User: The target is bacterial DNA polymerase III, possibly just one domain of it: MSNFILYDYAALLSANPNKWWQDYIINSTNILFKFLYKENLISVFPFDENGNVIENFILNSCDVDSACIELFRKSVPNWRKAHDRGTPIEKITILEKGLAKIRTANSLK
The starting binder is an antibody Fv: VH: EVQLVESGGGLVQPGGSLRLSCAASGFTVSKYEIHWVRQAPGKGLEWVGALTKVVPPIYNSNLKSRFTISRDTSKNTVYLQMNSLRAEDTAVYYCARGRGGRNHGTLDYWGQGTLVTVSS VL: DIQMTQSPSSLSASVGDRVTITCRASESISNRLSWYQQKPGKAPKLLIYNANKLQSGVPSRFSGSGSGTDFTLTISSLQPEDFATYYCKQNKRFSFTFGQGTKVEIK

Predicted complex (target, then binder):
Amino acid sequence: MSNFILYDYAALLSANPNKWWQDYIINSTNILFKFLYKENLISVFPFDENGNVIENFILNSCDVDSACIELFRKSVPNWRKAHDRGTPIEKITILEKGLAKIRTANSLK
Amino acid sequence: EVQLVESGGGLVQPGGSLRLSCAASGFTVSKYEIHWVRQAPGKGLEWVGALTKVVPPIYNSNLKSRFTISRDTSKNTVYLQMNSLRAEDTAVYYCARGRGGRNHGTLDYWGQGTLVTVSS
Amino acid sequence: DIQMTQSPSSLSASVGDRVTITCRASESISNRLSWYQQKPGKAPKLLIYNANKLQSGVPSRFSGSGSGTDFTLTISSLQPEDFATYYCKQNKRFSFTFGQGTKVEIK
């Protein structure tokens, strides 16, 4: 499997200079990466001494479990869409259920 | 200079408990992952678990939650609490400092170890 | 868990020999592997990290190579102080796991 960029923090921040976008990307990135780390989905430690994701962090596909790649295909976008429709970004149920489905499907192979 | 010193090992009966200490100097323990690794006599190395600053400690899945890792920042010390000890837990226990970033899981400094003997 | 299998389990060699130790992962771990040296009665010592990067203070006769599932530690010219047991460790994901070790002995 070829290596590719799965998440480019700096690129997401730069897409919109408005404070609401900056705050949204910062907050959601911290929540997402804490979940990925807790669930054993990444092999890198992307946090600074304050527990925030390091500025300019890039997540490469070679640094993740295959379940992480699958999670980014559907569950991560769906989590962000739920936020767009009013769900608090801190509610990660979509990520949790998505990962559980991926893990169940992988264990049957 | 970076140093890690384990203490608290000794002889304990099966079913007993023991708390190991890992005293750090030359760095602030709360800024790094601290790992525990054990080695049974004449055997290879086995990872026990790690204390991180962003999530609860992570443990070797085979140890069935009998061990707890904690920290006392005021003493710059990490602890390994071992409960319901069994003969197979007999080992030298090392603490080691982990790297972050893309070097995650690399153990660059180790203590000299403390022996735990579980015997009736 | 990711299993790490080292080969050989032991070897005998003379001072000056080129020594090669291999480590195979049960699944791809990209470059997430470190090598350690342990002498009797001593703690392990880091030699190589991220498969091929030499730790500061380690002699240049040590080198590492490989990615994915197959990794190699090479000692280009064995010295008397290199008789020890060597371990690989995968750093890809928890639970972190070591190989069973390779003992390098005097021939």
């Amino acid at each position: 499997m070829s290596n590719f960029i799965l998440y480019d923090y700096a690129a997401l921040l730069s897409a919109n200079p408005n404070k609401w976008w900056q705050d949204y990307i910062i907050n959601s990135t911290n929540i997402l990466f804490k979940f990925l780390y807790k669930e054993n989905l990444i092999s890198v430690f992307p946090f600074d001494e304050n527990g925030n994701v390091i500025e300019n962090f890039i997540l490469n596909s070679c640094d993740v479990d295959s379940a992480c790649i699958e999670l980014f295909r559907k569950s991560v976008p769906n989590w962000r869409k739920a936020h767009d429709r009013g769900t608090p970004i801190e509610k990660i149920t979509i990520l949790e259920k998505g990962l559980a489905k991926i893990r169940t499907a992988n264990s049957l192979k | 200079e970076v140093q890690l010193v384990e203490s608290g090992g000794g002889l304990v009966q099966p079913g007993g408990s023991l708390r190991l200490s890992c005293a750090a100097s030359g760095f602030t323990v709360s800024k790094y992952e601290i790992h525990w690794v054990r080695q049974a006599p004449g055997k290879g190395l086995e990872w026990v678990g790690a204390l991180t600053k962003v999530v609860p400690p992570i443990y070797n899945s085979n140890l069935k939650s009998r061990f707890t890792i904690s920290r006392d920042t005021s003493k710059n010390t990490v602890y390994l609490q071992m409960n319901s000890l069994r003969a197979e837990d007999t080992a030298v226990y090392y603490c080691a400092r982990g790297r972050g970033g893309r070097n995650h899981g690399t153990l660059d400094y180790w203590g000299q170890g403390t022996l735990v003997t579980v015997s009736s | 868990d990711i299993q790490m299998t080292q080969s050989p389990s032991s070897l005998s060699a003379s001072v000056g020999d080129r020594v090669t130790i291999t480590c195979r992962a049960s699944e791809s771990i990209s470059n997430r592997l470190s090598w350690y040296q342990q002498k009797p009665g001593k703690a392990p010592k880091l030699l190589i990290y991220n498969a091929n990067k030499l730790q500061s203070g380690v002699p240049s006769r040590f080198s590492g190579s490989g990615s994915g599932t197959d990794f190699t530690l090479t000692i280009s010219s064995l010295q008397p102080e290199d008789f020890a047991t060597y371990y690989c460790k995968q750093n890809k994901r928890f639970s972190f796991t070591f190989g069973q070790g390779t003992k390098v002995e005097i021939k």
What is the site like?

Model: It combines helix residues such as K34, Y37, K38 and D63 with a loop stretch carrying N40, S43, V44, F45 and F47. E49 and D65 add negative charge. Target residues have no prefix, while H: and L: mark the binder's heavy and light chains, each numbered sequentially. All structures and outcomes here are predicted, not measured.

User: What is the verdict on L:R93A?

Model: Strongly detrimental, by prediction. In the starting design, L:R93 in CDR-L3 only grazes N40 and D65, yet with alanine the binder cannot be placed reliably. Positive charge near D65 may matter, but such light contacts hardly explain so large a loss.

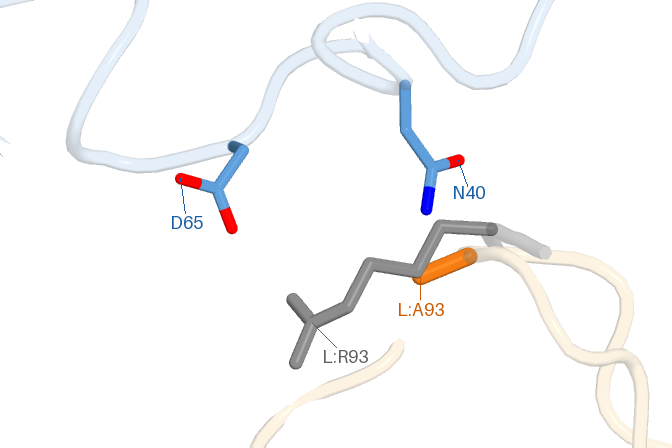
L:R93A is laid onto the earlier pose, with the old side chain gray, the new one orange, and target residues N40 and D65 blue. Only one of the repeated predictions is pictured each time, with dashes for its possible hydrogen bonds; only those that persist from model to model count as bonds in the text.

User: In the model, does H:T52Q tighten or loosen the complex?

Model: Neither; modelled binding is about the same. H:T52 in CDR-H2 rests against Y37. Glutamine keeps that contact, hydrogen-bonds to Y37 and reaches F45. However, H:E33 loses its hydrogen bond to Y37, H:V54 leaves Y37, and H:V55 leaves K34. Gains and losses seem to cancel, and the swap is not kept.

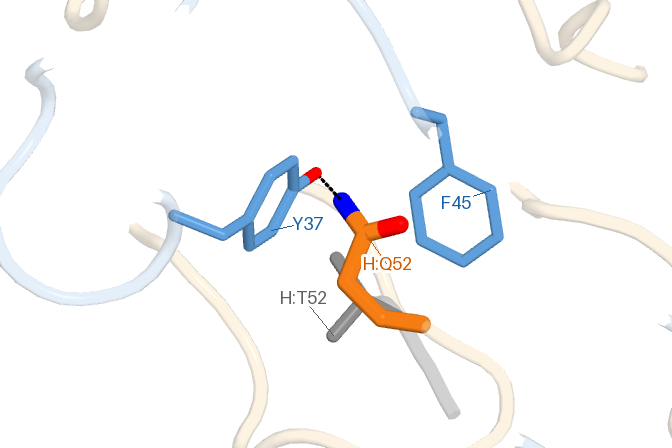
H:T52Q is shown with Y37 and F45.

User: Does L:R32G help or hurt?

Model: It hurts predicted binding badly. L:R32 in CDR-L1 hydrogen-bonds to the backbone of S43. Glycine has no side chain to reach there and may also loosen the loop. No dependable pose emerges.

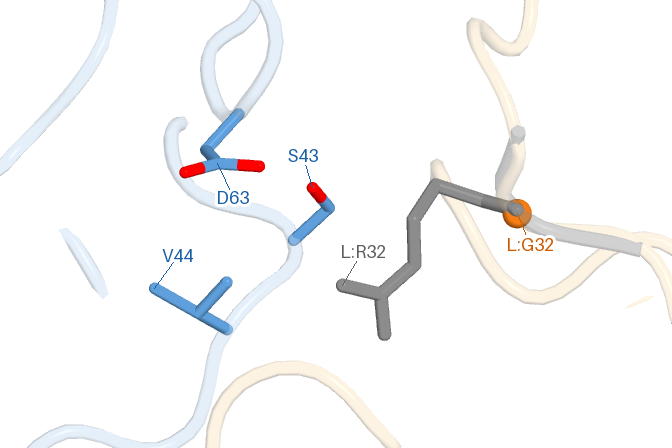
L:R32G is laid onto the earlier pose beside S43, V44 and D63.

User: What consequence does L:R32I have for binding?

Model: Binding is predicted to become much weaker, again with an uncertain pose. Isoleucine offers bulk, but its side chain cannot hydrogen-bond to S43. Together with glycine, this suggests the position needs arginine's reach, charge or hydrogen-bond donors.

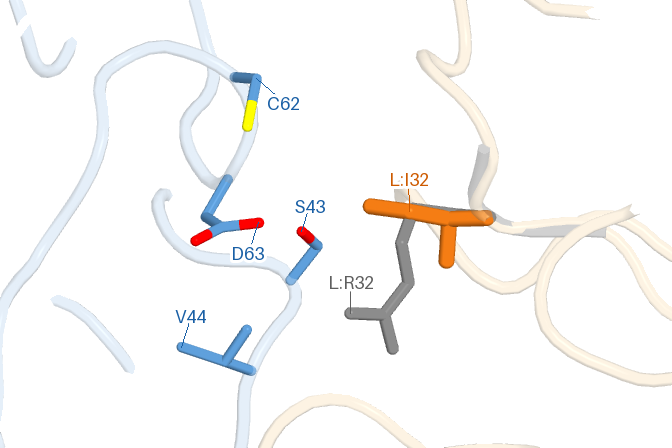
L:R32I is laid onto the earlier pose beside S43, V44, C62 and D63.

User: Tell me if H:H104F compromises binding.

Model: Yes, predicted binding suffers. H:H104 in CDR-H3 lies against Y37, V44 and F45 and hydrogen-bonds to Y37. Phenylalanine keeps a ring but lacks the nitrogens for that bond. Its placement is unsure, so the need for a polar group is an inference.

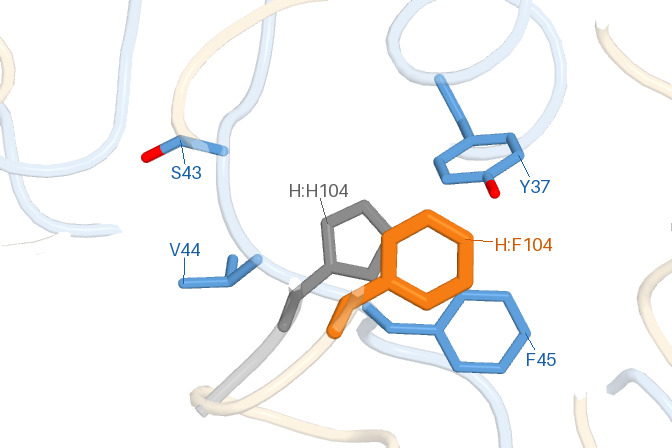
H:H104F is shown with Y37, S43, V44 and F45.

User: Describe the change in predicted affinity from L:F94I.

Model: Predicted affinity falls. L:F94 in CDR-L3 presses against Y37 and N40, and its backbone hydrogen-bonds to N40. The isoleucine variant has no trustworthy pose. A branched aliphatic group, though hydrophobic, probably fits Y37 less well than a flat ring.

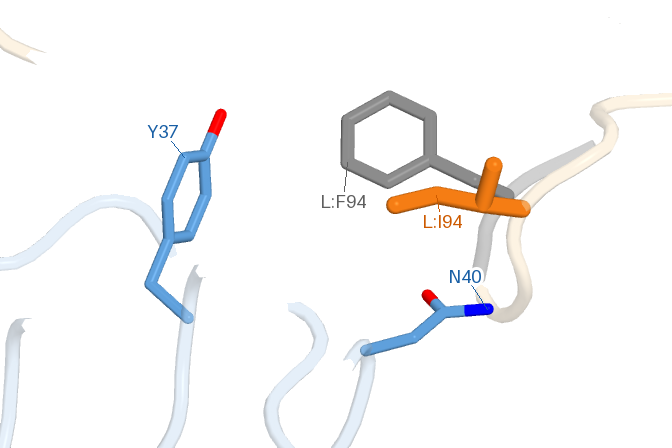
L:F94I is laid onto the earlier pose beside Y37 and N40.

User: And the verdict on L:F94N?

Model: Severely detrimental in the prediction, with no settled pose. Asparagine could in principle keep the backbone bond to N40, but it gives up both the ring and the hydrophobic surface, which may be why it fares worse than isoleucine.

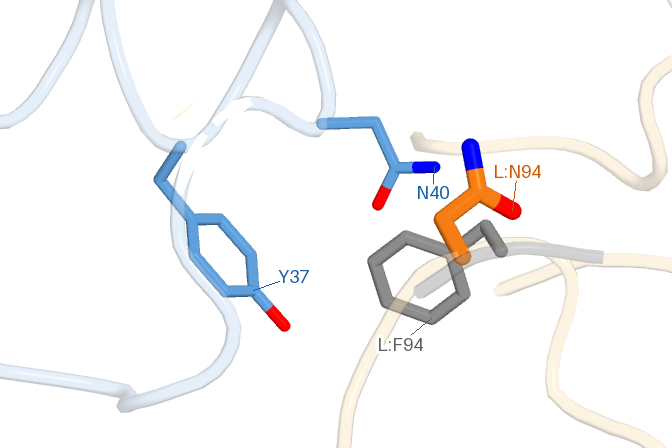
L:F94N is shown with Y37 and N40.

User: Does H:K31T tighten or loosen the modelled complex?

Model: Neither; computed binding barely moves. H:K31 in CDR-H1 forms a salt bridge with E49, whereas threonine makes no lasting target contact. The bridge appears dispensable, perhaps because water competes for both charges. The starting design remains the current lead.

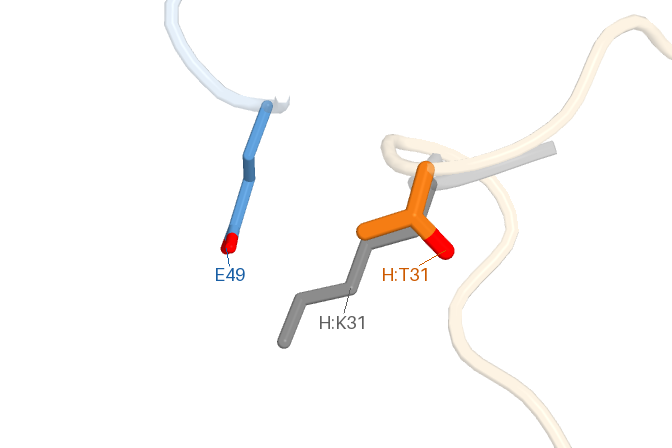
H:K31T is shown with E49.

User: Does L:K92F help or hurt?

Model: It helps predicted binding. L:K92 in CDR-L3 hydrogen-bonds to the backbone of C62. Phenylalanine instead settles against S43, V64 and D65, while H:V55 loses touch with K34. The ring's broader packing apparently outweighs these losses. This variant becomes the current lead.

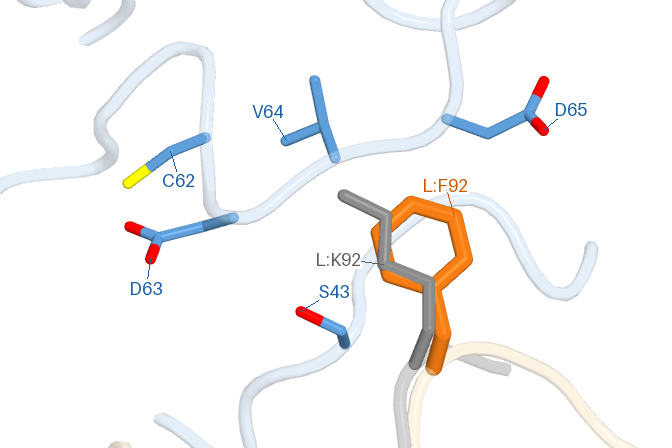
L:K92F is shown with S43, C62, D63, V64 and D65.

User: What does L:F92Y do to binding?

Model: Predicted binding becomes weaker than the current lead's. Tyrosine still touches S43 and gains a hydrogen bond to the V64 backbone, but stops packing against V64 and D65. Meanwhile, H:R102 loses its V44 contact and a hydrogen bond to the backbone of the target's I58. Accommodating the hydroxyl may shift the interface, and phenylalanine stays.

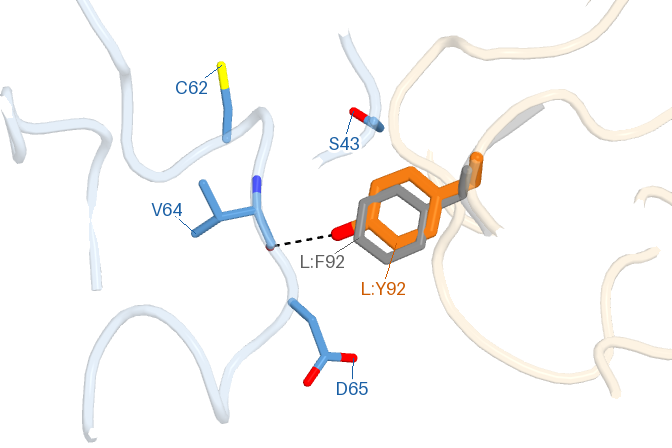
L:F92Y is shown with S43, C62, V64 and D65.

User: Tell me whether H:G101N compromises binding.

Model: Yes, in the model it does. H:G101 in CDR-H3 makes a backbone-to-backbone hydrogen bond with F45, and asparagine keeps it, so the contacts do not explain the drop. Glycine's small size or conformational freedom may suit this loop.

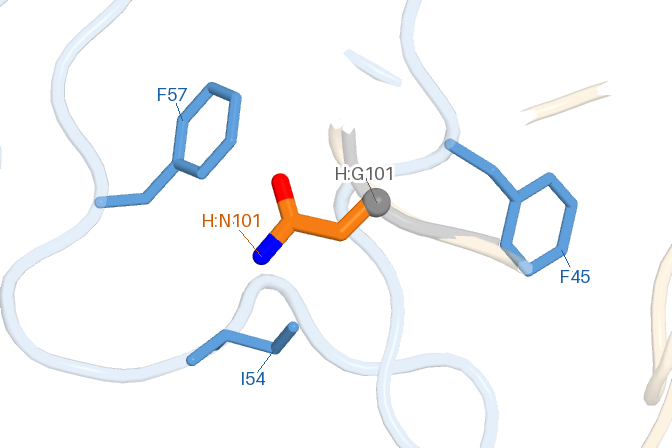
H:G101N is shown with F45, I54 and F57.

User: How does predicted affinity change with H:R102F?

Model: Predicted affinity falls sharply. H:R102 in CDR-H3 leans on V44, hydrogen-bonds to the I58 backbone and forms a salt bridge with D63. Phenylalanine might supply packing but neither polar interaction, a likely reason that no convincing pose appears.

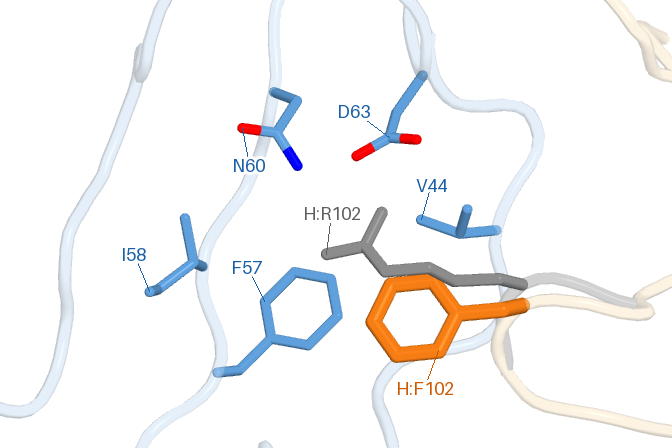
H:R102F is laid onto the earlier pose beside V44, F57, I58, N60 and D63.

User: What is the verdict on H:H104R?

Model: Beneficial, by prediction. Arginine preserves histidine's hydrogen bond to Y37 and its packing with Y37, V44 and F45. It also touches S43 and hydrogen-bonds to the I42 backbone. A longer hydrogen-bond donor seems to suit this spot, consistent with phenylalanine's poor showing.

Elsewhere, H:K53 trades contact with F45 for a hydrogen bond to the E49 backbone, L:S30 loses its bond to the C62 backbone, and L:E27 no longer sits near the like-charged D65. These shifts may contribute too. The swap joins L:K92F in the current lead.

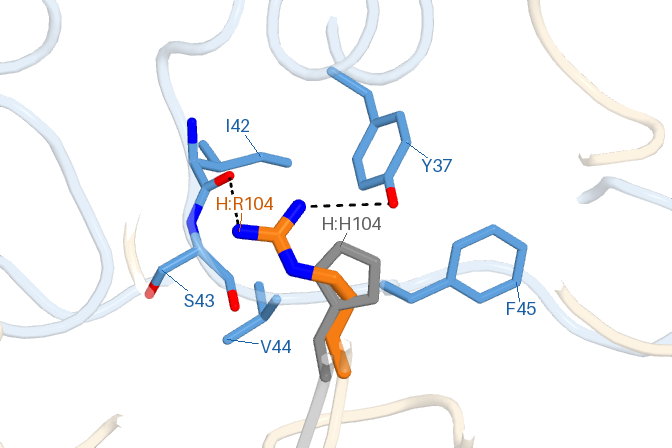
H:H104R is shown with Y37, I42, S43, V44 and F45.

User: In the model, does L:F92V tighten or loosen the complex?

Model: It loosens the modelled complex greatly. In the current lead, L:F92 rests against S43; with valine, the binder has no clear placement. Valine is probably too short to cover the same surface, so hydrophobicity alone seems insufficient.

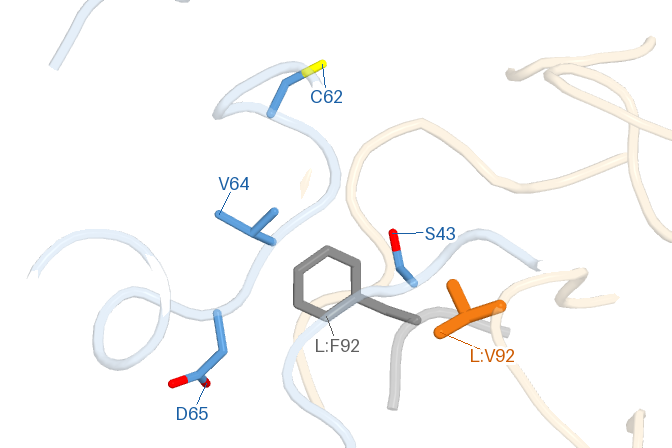
L:F92V is shown with S43, C62, V64 and D65.

User: Does H:T52N help or hurt?

Model: It helps, according to the prediction. H:T52 contacts F45 in the current lead, and so does asparagine. The differences lie nearby: H:I58 gains contact with Y37, and H:V54 leaves F45 and G51 for K34. Asparagine may reseat CDR-H2 against the helix. The longer glutamine brings no gain, so length could matter, although that comparison involves a different background. The swap is kept.

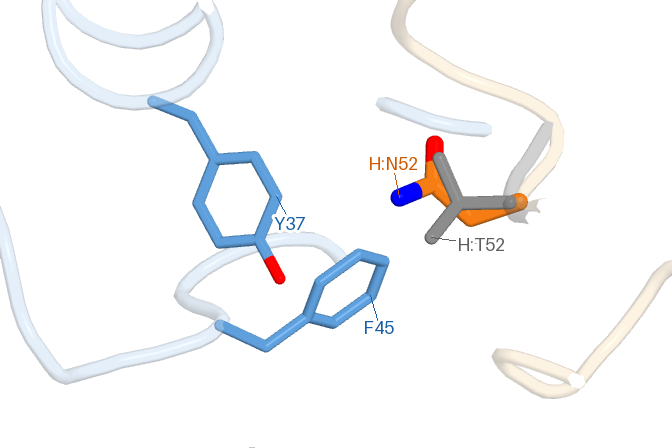
H:T52N is shown with Y37 and F45.

User: Which design is best overall?

Model: The one carrying L:K92F, H:H104R and H:T52N. It is predicted to bind far better than the start, with a confidently modelled interface.
Its sequence is: VH: EVQLVESGGGLVQPGGSLRLSCAASGFTVSKYEIHWVRQAPGKGLEWVGALNKVVPPIYNSNLKSRFTISRDTSKNTVYLQMNSLRAEDTAVYYCARGRGGRNRGTLDYWGQGTLVTVSS VL: DIQMTQSPSSLSASVGDRVTITCRASESISNRLSWYQQKPGKAPKLLIYNANKLQSGVPSRFSGSGSGTDFTLTISSLQPEDFATYYCKQNFRFSFTFGQGTKVEIK

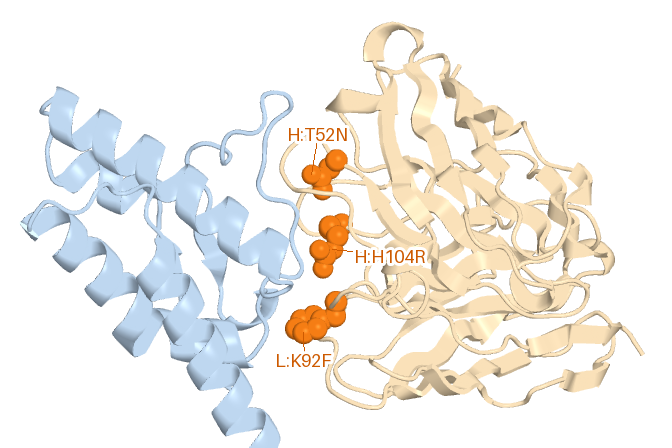
The whole final complex has the target in pale blue, the binder in pale orange, and side chains that differ from the start as orange spheres.

User: What does this target want from a binder?

Model: The predictions favor long, positively charged hydrogen-bond donors facing its acidic side chains and backbone. In the final model, H:R102 and L:R32 pair with D63, L:R32 also bonds to S43, and L:R93 pairs with D65. H:R104 lies along Y37, S43, V44 and F45 while bonding to Y37 and the I42 backbone.

They also favor phenylalanine at L:92, against S43 and D65, and at L:94, against Y37 and N40. Glycine suits H:101, where the backbone meets F45, and asparagine is the best residue tried at H:52. H:31 tolerates threonine despite losing its salt bridge.

The predictions argue against replacing the arginines at L:32, L:93 and H:102 with small or nonpolar residues, putting a nonpolar ring at H:104, or enlarging H:101. They likewise disfavor trading either light-chain phenylalanine at the interface for a smaller side chain, or adding a hydroxyl at L:92, where a new hydrogen bond comes with lost packing.